Worked problems in binder design: a minibinder for a nuclear transport factor 2 family protein

The target is a nuclear transport factor 2 family protein from Gammaproteobacteria.

Target sequence: MNDLLEIEKIKQLKARYLRCLDTNDWESFADSMTPDCQGRYNGGKLSFDSRAAIVTYMRENLSGDKVITLHQGHQPEIEIVDEGTARGTWYLQDLVIVLEAGIRLYGSAIYSDLYRKVDGEWKIAETGYQRVFEAVEPLGEGHKITENIFSRGEEV

Starting binder sequence: MNITEEEAVQAAKDALEFLKENSDKFSKKEKREIFREKVRKYLPYLSGEDILSLSYQLKILLQ

Folding the sequences together gives this model.
């Protein structure tokens, strides 16, 4: 199987990871990782040694209609190391709106990922990023969220 | 003002403790505004992870 096909599968894996994070699809988010996935976010300021710990942190801190997130991975540089191992470097562009605190976070970071093939499917085995920059600012008086996917769940 | 990240985190935690100790004196809306006002000057010294953690603690307190 050629490396281009495997690289495309890994691109879709990472895209799924980020989309599930932003849509709070915690089951599919968890399925993107190995059970012993290592997480080293923000240079290791947040460190986790299992998928369960990563998912618990993300679910607790990012769930609900009061935290709105955007995580976009760009410009992947992916290396197939062998049939079951690959590495990836991604530019992250992110935005986090925290309504209860009235603030907006935004910035960029560089992800470093290790992927392992499990039963023929690529999974994230290690993930983490180093910040390039991060900015925080209060939401202004004119700030208005006109659409929020997490507030629509009870439509008739 | 020139303070450390740890000092800014502690100041924000002190604000949360103040609100917890005075929970019966304030509405949910008032608690949110008090937190924002007490923390505003420390925002330049807090990381995104600090803010998410503190915001989670505020969310629990407001329940």
């Amino acid at each position: 199987m050629n490396d281009l096909l495997e690289i495309e599968k890994i691109k879709q894996l990472k895209a799924r990871y980020l989309r599930c994070l932003d849509t709070n699809d915690w089951e599919s988010f968890a399925d993107s990782m190995t059970p012993d996935c290592q997480g080293r976010y923000n240079g290791g300021k947040l460190s986790f040694d299992s998928r369960a710990a990563i998912v618990t942190y993300m679910r607790e801190n990012l769930s609900g209609d009061k935290v709105i997130t955007l995580h976009q991975g760009h410009q992947p540089e992916i290396e197939i190391v062998d049939e079951g191992t690959a590495r990836g470097t991604w530019y992250l562009q992110d935005l986090v709106i925290v309504l209860e605190a009235g603030i907006r976070l935004y910035g960029s970071a560089i992800y470093s990922d290790l992927y392992r093939k499990v039963d023929g499917e690529w999974k994230i085995a290690e993930t983490g990023y180093q910040r390039v920059f991060e900015a925080v600012e209060p939401l202004g008086e004119g700030h208005k969220i006109t659409e929020n996917i997490f507030s629509r769940g009870e439509e008739v | 003002m020139n303070i450390t990240e740890e000092e800014a985190v502690q100041a924000a935690k002190d604000a949360l403790e103040f609100l917890k100790e005075n929970s019966d004196k304030f509405s949910k809306k008032e608690k949110r505004e008090i937190f924002r006002e007490k923390v505003r000057k420390y925002l330049p010294y807090l990381s995104g992870e600090d803010i998410l953690s503190l915001s989670y603690q505020l969310k629990i307190l407001l329940q």

Nothing here was measured in a lab: the structures are computed, and each effect is called from a structure prediction model's score for the interface.

Q: The starting design is the current lead. Could you give a verdict on F35Y/L52K/K59Y: a help, a hindrance, or neither for binding the target?

A: A hindrance, by prediction, so the lead stands. In the lead, the binder's Phe35 (helix 2) packs against target Ala101, Leu52 (helix 3) against target Leu62, and Lys59 (helix 3) only grazes target Glu60 and Ser63. The variant is not placed reliably, so its new contacts are unknown. One plausible cause is the charged Lys52 replacing a nonpolar side chain beside Leu62, but the three mutations are not separated.

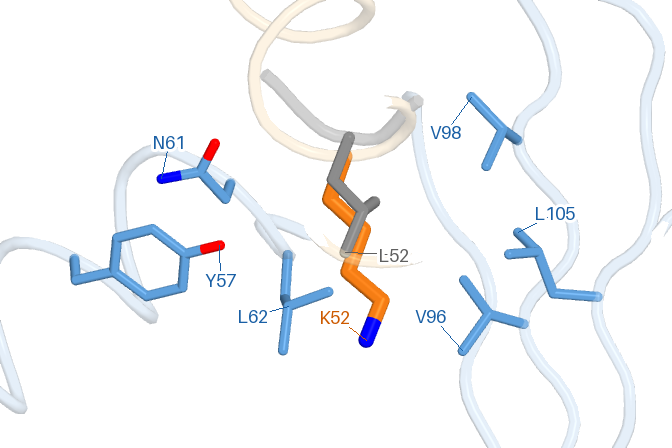
L52K with target residues Tyr57, Asn61, Leu62, Val96, Val98 and Leu105; the old side chain is gray, the new one orange and the target blue. Here and below, any dashes link polar atoms that lie close in one sampled model; only those that persist from model to model count as bonds in the text.

Q: What is the likely effect of F35Y alone on the current lead?

A: Likely no real change in predicted binding, and the mutation is not kept. Phe35 packs on target Ala101; Tyr35 makes only light contact there, while the binder's Ile51 gains packing on target Leu105. Tyrosine keeps the aromatic ring, which may be why so little changes. F35Y by itself therefore does not account for the loss in the previous step.

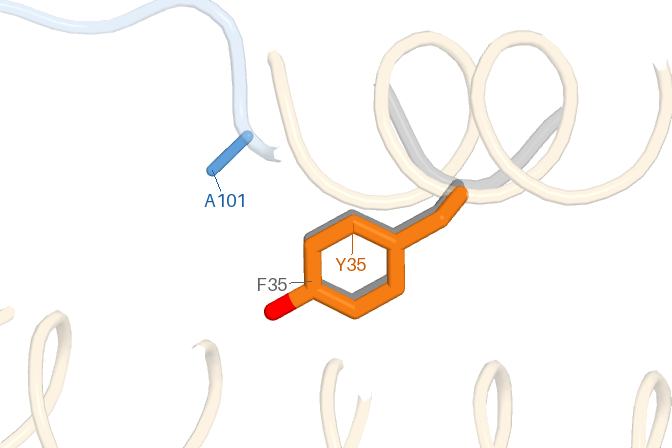
F35Y beside target residue Ala101.

Q: Is the R36L/L46F variant predicted to strengthen or weaken binding to the target?

A: Predicted to weaken it; the lead is unchanged. The side chain of Arg36, in helix 2, hydrogen-bonds to the backbone of target Leu99 and Glu100 and packs on Ala101 and Gly102. The binder's Leu46, in a loop, has only slight contact with target Val136. The variant's pose is too uncertain to read. Leucine at 36 cannot make side-chain hydrogen bonds, a likely part of the loss, though L46F may contribute.

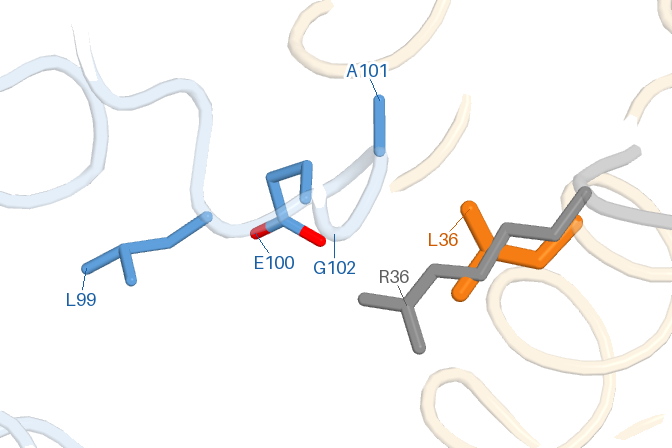
R36L with target residues Leu99, Glu100, Ala101 and Gly102.

Q: Does F35Y/R36G/K59S reduce the binder's affinity for the target?

A: Yes, predicted affinity falls by a large margin, and the lead stays. Again no dependable pose shows what replaces the old contacts. Glycine has no side chain with which to keep Arg36's hydrogen bonds to the target backbone, so R36G is a reasonable suspect. F35Y is neutral alone, but K59S, at a position that only brushes Glu60 and Ser63, is not tested separately.

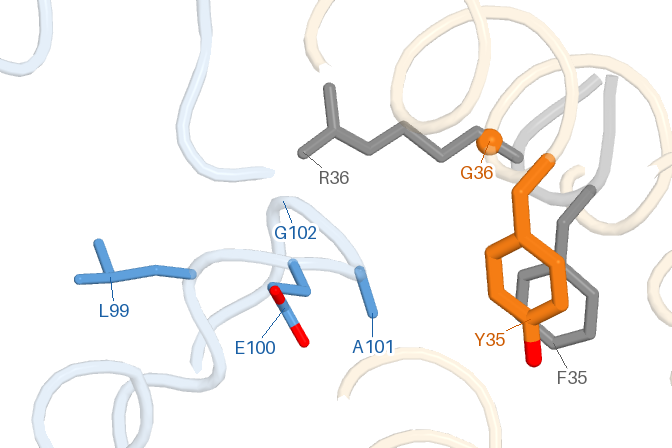
R36G/F35Y with target residues Leu99, Glu100, Ala101 and Gly102.

Q: Is the R36Y/I51F variant a stronger binder than the current lead?

A: No, it is predicted to be a much weaker one, and it is dropped. Arg36 holds the backbone of target Leu99 and Glu100, while Ile51, in helix 3, packs on target Ile103 and Val136. Neither new side chain is confidently placed. Phenylalanine is larger than isoleucine and may fit poorly at 51, but the pair cannot be untangled.

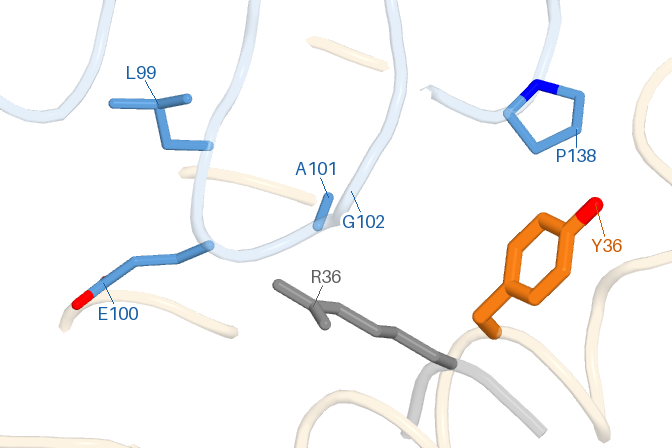
R36Y with target residues Leu99, Glu100, Ala101, Gly102 and Pro138.

Q: Could you give a verdict on L52I: a help, a hindrance, or neither?

A: A help, by prediction, so L52I joins the current lead. Leu52 packs on target Leu62 alone; Ile52 packs on Asn61, Leu62, Val96 and Leu105. Nearby, the binder's Ile51 gains Leu105 and its Ser55 gains Val98. Both side chains are nonpolar and similar in size, so the likely difference is shape: isoleucine seems to suit this largely nonpolar patch better.

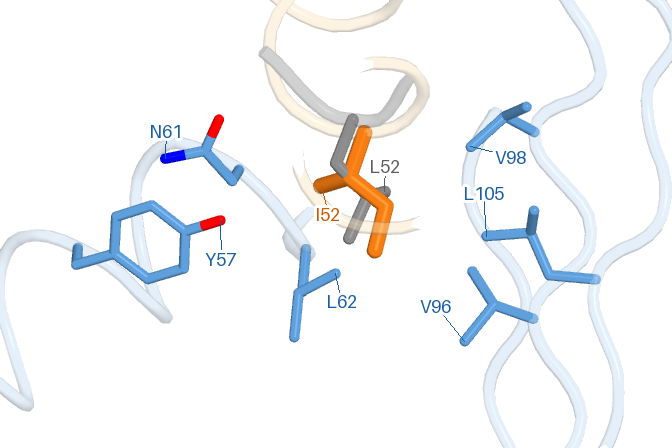
L52I with target residues Tyr57, Asn61, Leu62, Val96, Val98 and Leu105.

Q: What is the likely effect of E5M/E49R on the current lead?

A: Likely a large loss in predicted binding; the lead stays. Glu5, in helix 1, forms a salt bridge with target Lys45. Glu49, in helix 3, hydrogen-bonds to target Asn42 and packs on Asn42 and Leu46, though its charge sits near the like charge of Glu134. The new pose is unreliable. Methionine cannot pair with Lys45's charge, which may contribute, but the share of each mutation is unknown.

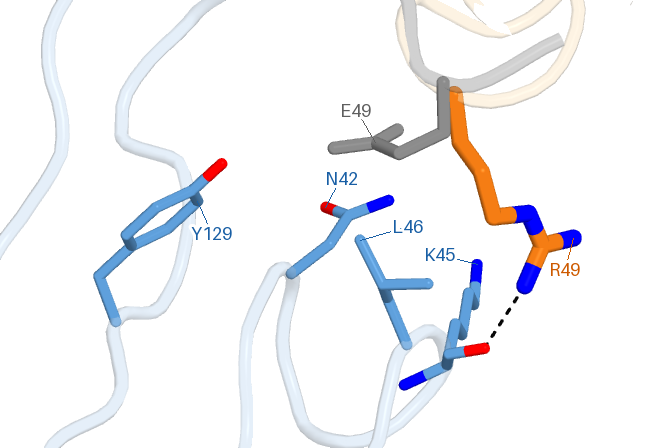
E49R with target residues Asn42, Lys45, Leu46 and Tyr129.

Q: Is the F35M variant predicted to strengthen or weaken binding to the target?

A: Predicted to weaken it greatly, so Phe35 stays. In the lead it packs on target Ala101; with Met35 the model no longer settles on a clear pose. Methionine is nonpolar too, but has no aromatic ring. Since F35Y keeps the ring and is roughly neutral, the ring is probably what matters here.

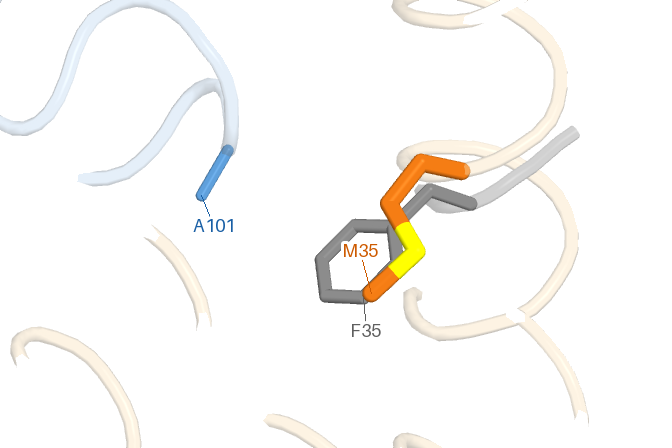
F35M beside target residue Ala101.

Q: Does R32H reduce the binder's affinity for the target?

A: Yes, predicted affinity decreases, and Arg32 is retained. This helix 2 residue packs on target Glu100, and His32 still does. Elsewhere, Ile51 loses Leu105 and Ser55 loses Val98. Histidine usually carries less positive charge than arginine, so it probably suits acidic Glu100 less well.

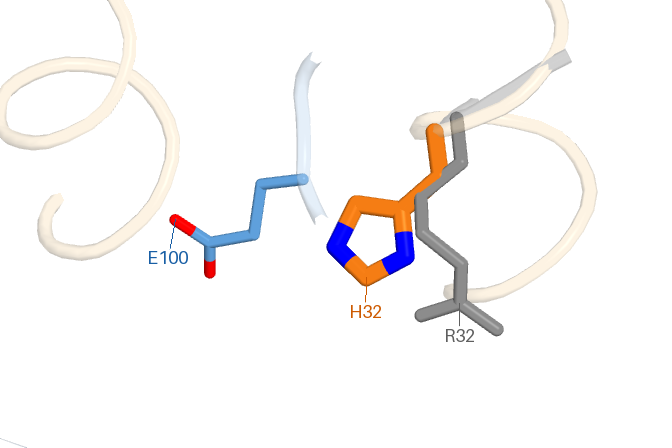
R32H beside target residue Glu100.

Q: Is the S53E variant a stronger binder than the current lead?

A: Yes, it is predicted to be stronger, and S53E is carried forward. Ser53, in helix 3, has only marginal contact with target Asn61. Glu53 hydrogen-bonds to target Tyr57 and packs on it. The longer, acidic side chain probably helps by offering both reach and charge that serine lacks.

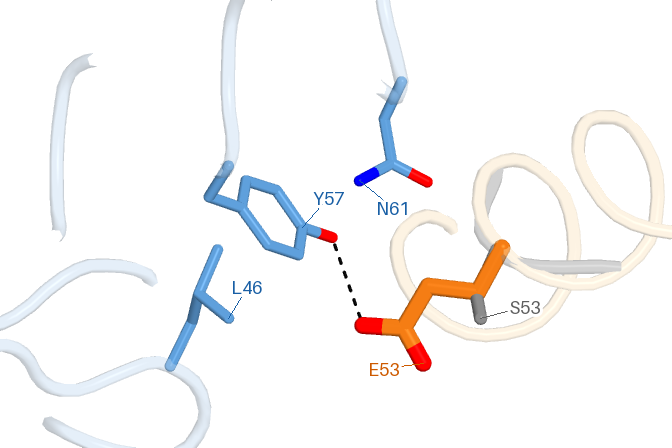
S53E with target residues Leu46, Tyr57 and Asn61.

Q: Could you give a verdict on R32L/G48I/I52F: a help, a hindrance, or neither?

A: A large hindrance, by prediction; the lead is unchanged. Leu32 still packs on target Glu100 but loses Arg32's salt bridge. Ile48 keeps the backbone hydrogen bond to Glu134 that Gly48 makes, and adds packing on Val96 and Leu105. Phe52 keeps Asn61, Leu62 and Val96 but loses Leu105. Ile51 also loses Leu105, and Glu53 loses Tyr57. Removing the positive charge facing Glu100 is one likely cost, but blame cannot be divided.

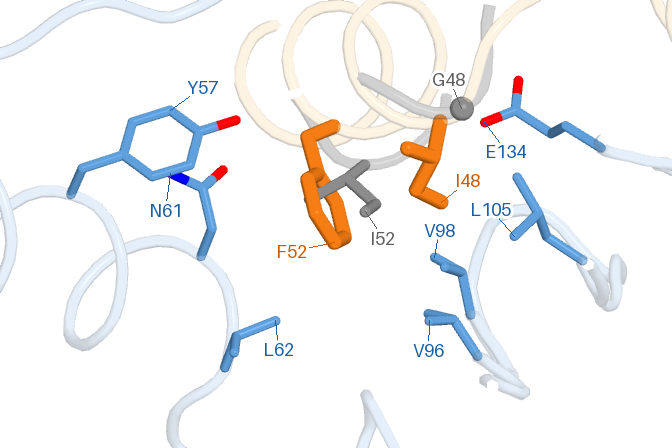
I52F/G48I with target residues Tyr57, Asn61, Leu62, Val96, Val98, Leu105 and Glu134.

Q: What is the likely effect of L62I on the current lead?

A: Likely a loss in predicted binding, so Leu62 stays. This residue, near the end of helix 3, packs on target Glu100, and Ile62 does the same. The contacts do not explain the drop.

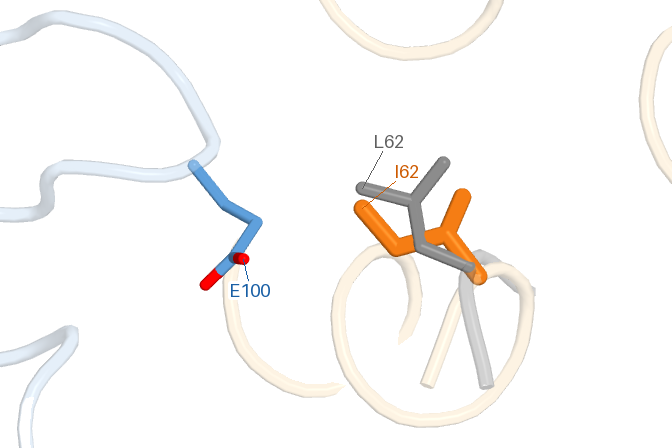
L62I beside target residue Glu100.

Q: Is the R32K/S47H variant predicted to strengthen or weaken binding to the target?

A: Predicted to strengthen it, and both mutations enter the lead. Lys32 still packs on target Glu100, without the salt bridge seen for Arg32. In the loop, His47 touches target Lys45 and Glu134 as lightly as Ser47 does. Lysine does preserve the positive charge near Glu100, but the listed contacts do not account for the gain, and neither mutation can claim it alone.

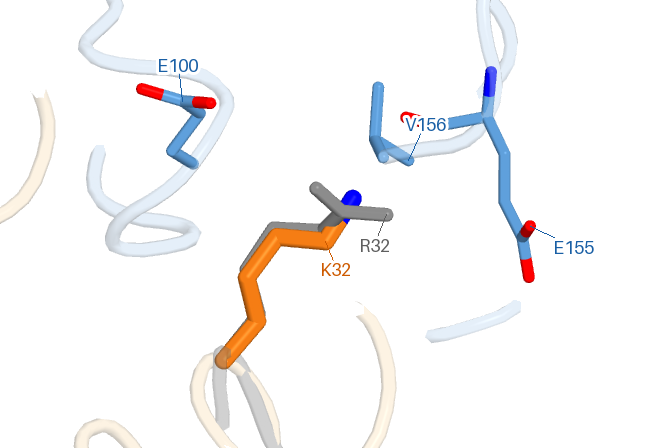
R32K with target residues Glu100, Glu155 and Val156.

Q: Does E53D reduce the binder's affinity for the target?

A: No, predicted affinity seems steady, and Glu53 is kept. Asp53 loses the hydrogen bond and packing with target Tyr57, retaining only faint contact with Asn61; Ile52 also loses Val96. Aspartate is shorter but has the same negative charge, so charge may matter here at least as much as the Tyr57 contact.

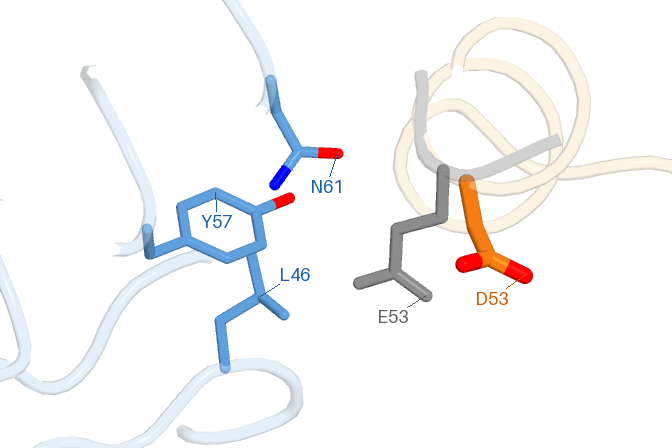
E53D with target residues Leu46, Tyr57 and Asn61.

Q: Is the E49A/I52F variant a stronger binder than the current lead?

A: No, it is predicted to be far weaker, and it is set aside. Glu49 hydrogen-bonds to target Asn42 and packs on Asn42, Lys45 and Leu46; Ile52 packs on Asn61, Leu62 and Val96. The variant gives no trustworthy pose. Alanine cannot make a side-chain hydrogen bond to Asn42, a likely cost, but I52F may be costly too.

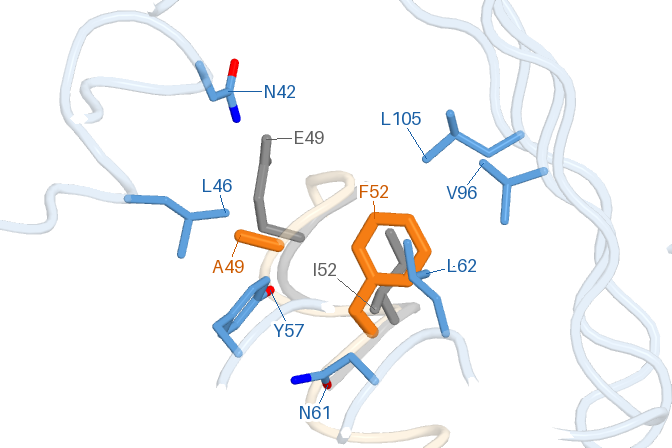
I52F/E49A with target residues Asn42, Leu46, Tyr57, Asn61, Leu62, Val96 and Leu105.

Q: Could you give a verdict on R36Q/L58F: a help, a hindrance, or neither?

A: Neither, really, by prediction, so the lead stays. Gln36 keeps the side-chain hydrogen bonds to the backbone of target Leu99 and Glu100, which probably explains why losing arginine's charge is tolerated. Phe58, in helix 3, packs on Glu100 but loses Ala101. Phe35 gains Glu100, Val39 gains Ala101 and Leu43 gains Val136, while Lys32 loses Glu100 and Ile51 loses Leu105 and Val136.

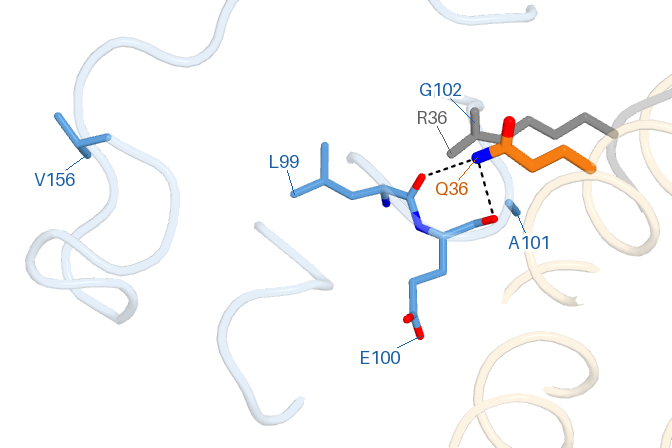
R36Q with target residues Leu99, Glu100, Ala101, Gly102 and Val156.

Q: What is the likely effect of R36Q/E49Q/L58F on the current lead?

A: Likely a gain in predicted binding, and all three mutations are carried forward. Gln49 keeps the hydrogen bond to target Asn42 and packing on Leu46, but gives up packing on Asn42 and Lys45. Glu5 loses its salt bridge with Lys45. Because R36Q/L58F without E49Q is about neutral, E49Q probably makes the difference, perhaps by removing a negative charge near target Glu134.

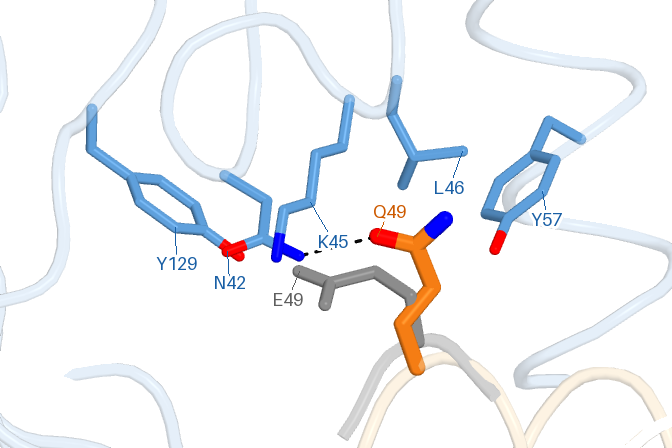
E49Q with target residues Asn42, Lys45, Leu46, Tyr57 and Tyr129.

Q: Is the L43S/I51A/L62H variant predicted to strengthen or weaken binding to the target?

A: Predicted to weaken it greatly; the lead stands. Leu43, in a loop, packs on target Ile103, Val136, Glu137 and Pro138, but Ser43 only skims three of them, missing Glu137. Ala51 keeps Ile103 and loses Val98. Residue 62 goes from slight contact with Glu100 to none that is steady. Smaller side chains at 43 and 51 probably bury less nonpolar surface, though the three effects are not separated.

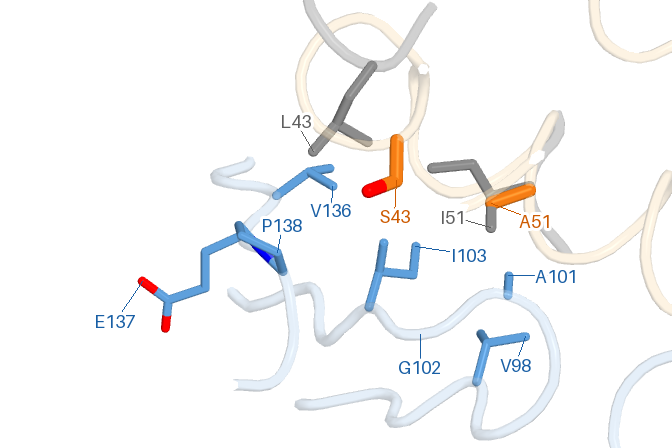
L43S/I51A with target residues Val98, Ala101, Gly102, Ile103, Val136, Glu137 and Pro138.

Q: Does F35S/I51E/Y56F reduce the binder's affinity for the target?

A: Yes, predicted affinity drops sharply, and the variant is rejected. Phe35 packs on target Glu100 and Ala101, Ile51 on Val98 and Ile103, and Tyr56, in helix 3, on Glu60 and Asn61. No reliable pose replaces these. A charged glutamate at 51 is probably unwelcome beside nonpolar Val98 and Ile103, but the three mutations come together.

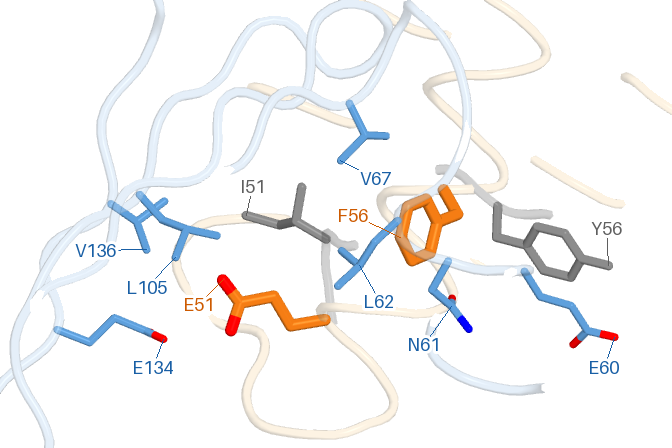
I51E/Y56F, laid onto the earlier design's pose, with target residues Glu60, Asn61, Leu62, Val67, Leu105, Glu134 and Val136.

The best design overall is the current lead carrying R32K/R36Q/S47H/E49Q/L52I/S53E/L58F, predicted to bind far better than the start.

Final binder sequence: MNITEEEAVQAAKDALEFLKENSDKFSKKEKKEIFQEKVRKYLPYLHGQDIIELSYQFKILLQ

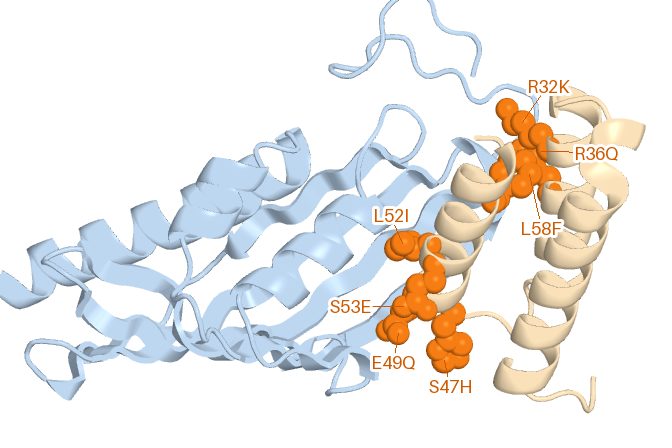
The whole final complex, with the target pale blue, the binder pale orange, and side chains that differ from the start as orange spheres.

What does this target want from a binder? The predictions favor a nonpolar core from helix 3 and the loop before it. Ile52 suits the patch of Asn61, Leu62, Val96 and Leu105; Ile51 packs on Val98 and Ile103, and Leu43 on Ile103, Val136, Glu137 and Pro138. Charged, undersized or oversized replacements in this core appear only in losing combinations, so they are best avoided, though their separate costs are unproven.

On helix 2, position 35 favors an aromatic ring, and position 36 a side chain that can hydrogen-bond to the backbone of Leu99 and Glu100, as arginine and glutamine do. Position 32, near acidic Glu100, seems to favor a full positive charge.

At the polar edge, position 49 favors neutral glutamine, which keeps Asn42 without adding negative charge near Glu134. Position 53 favors an acidic side chain, whether or not it reaches Tyr57. Leucine is preferred over isoleucine at 62, for reasons the contacts do not show.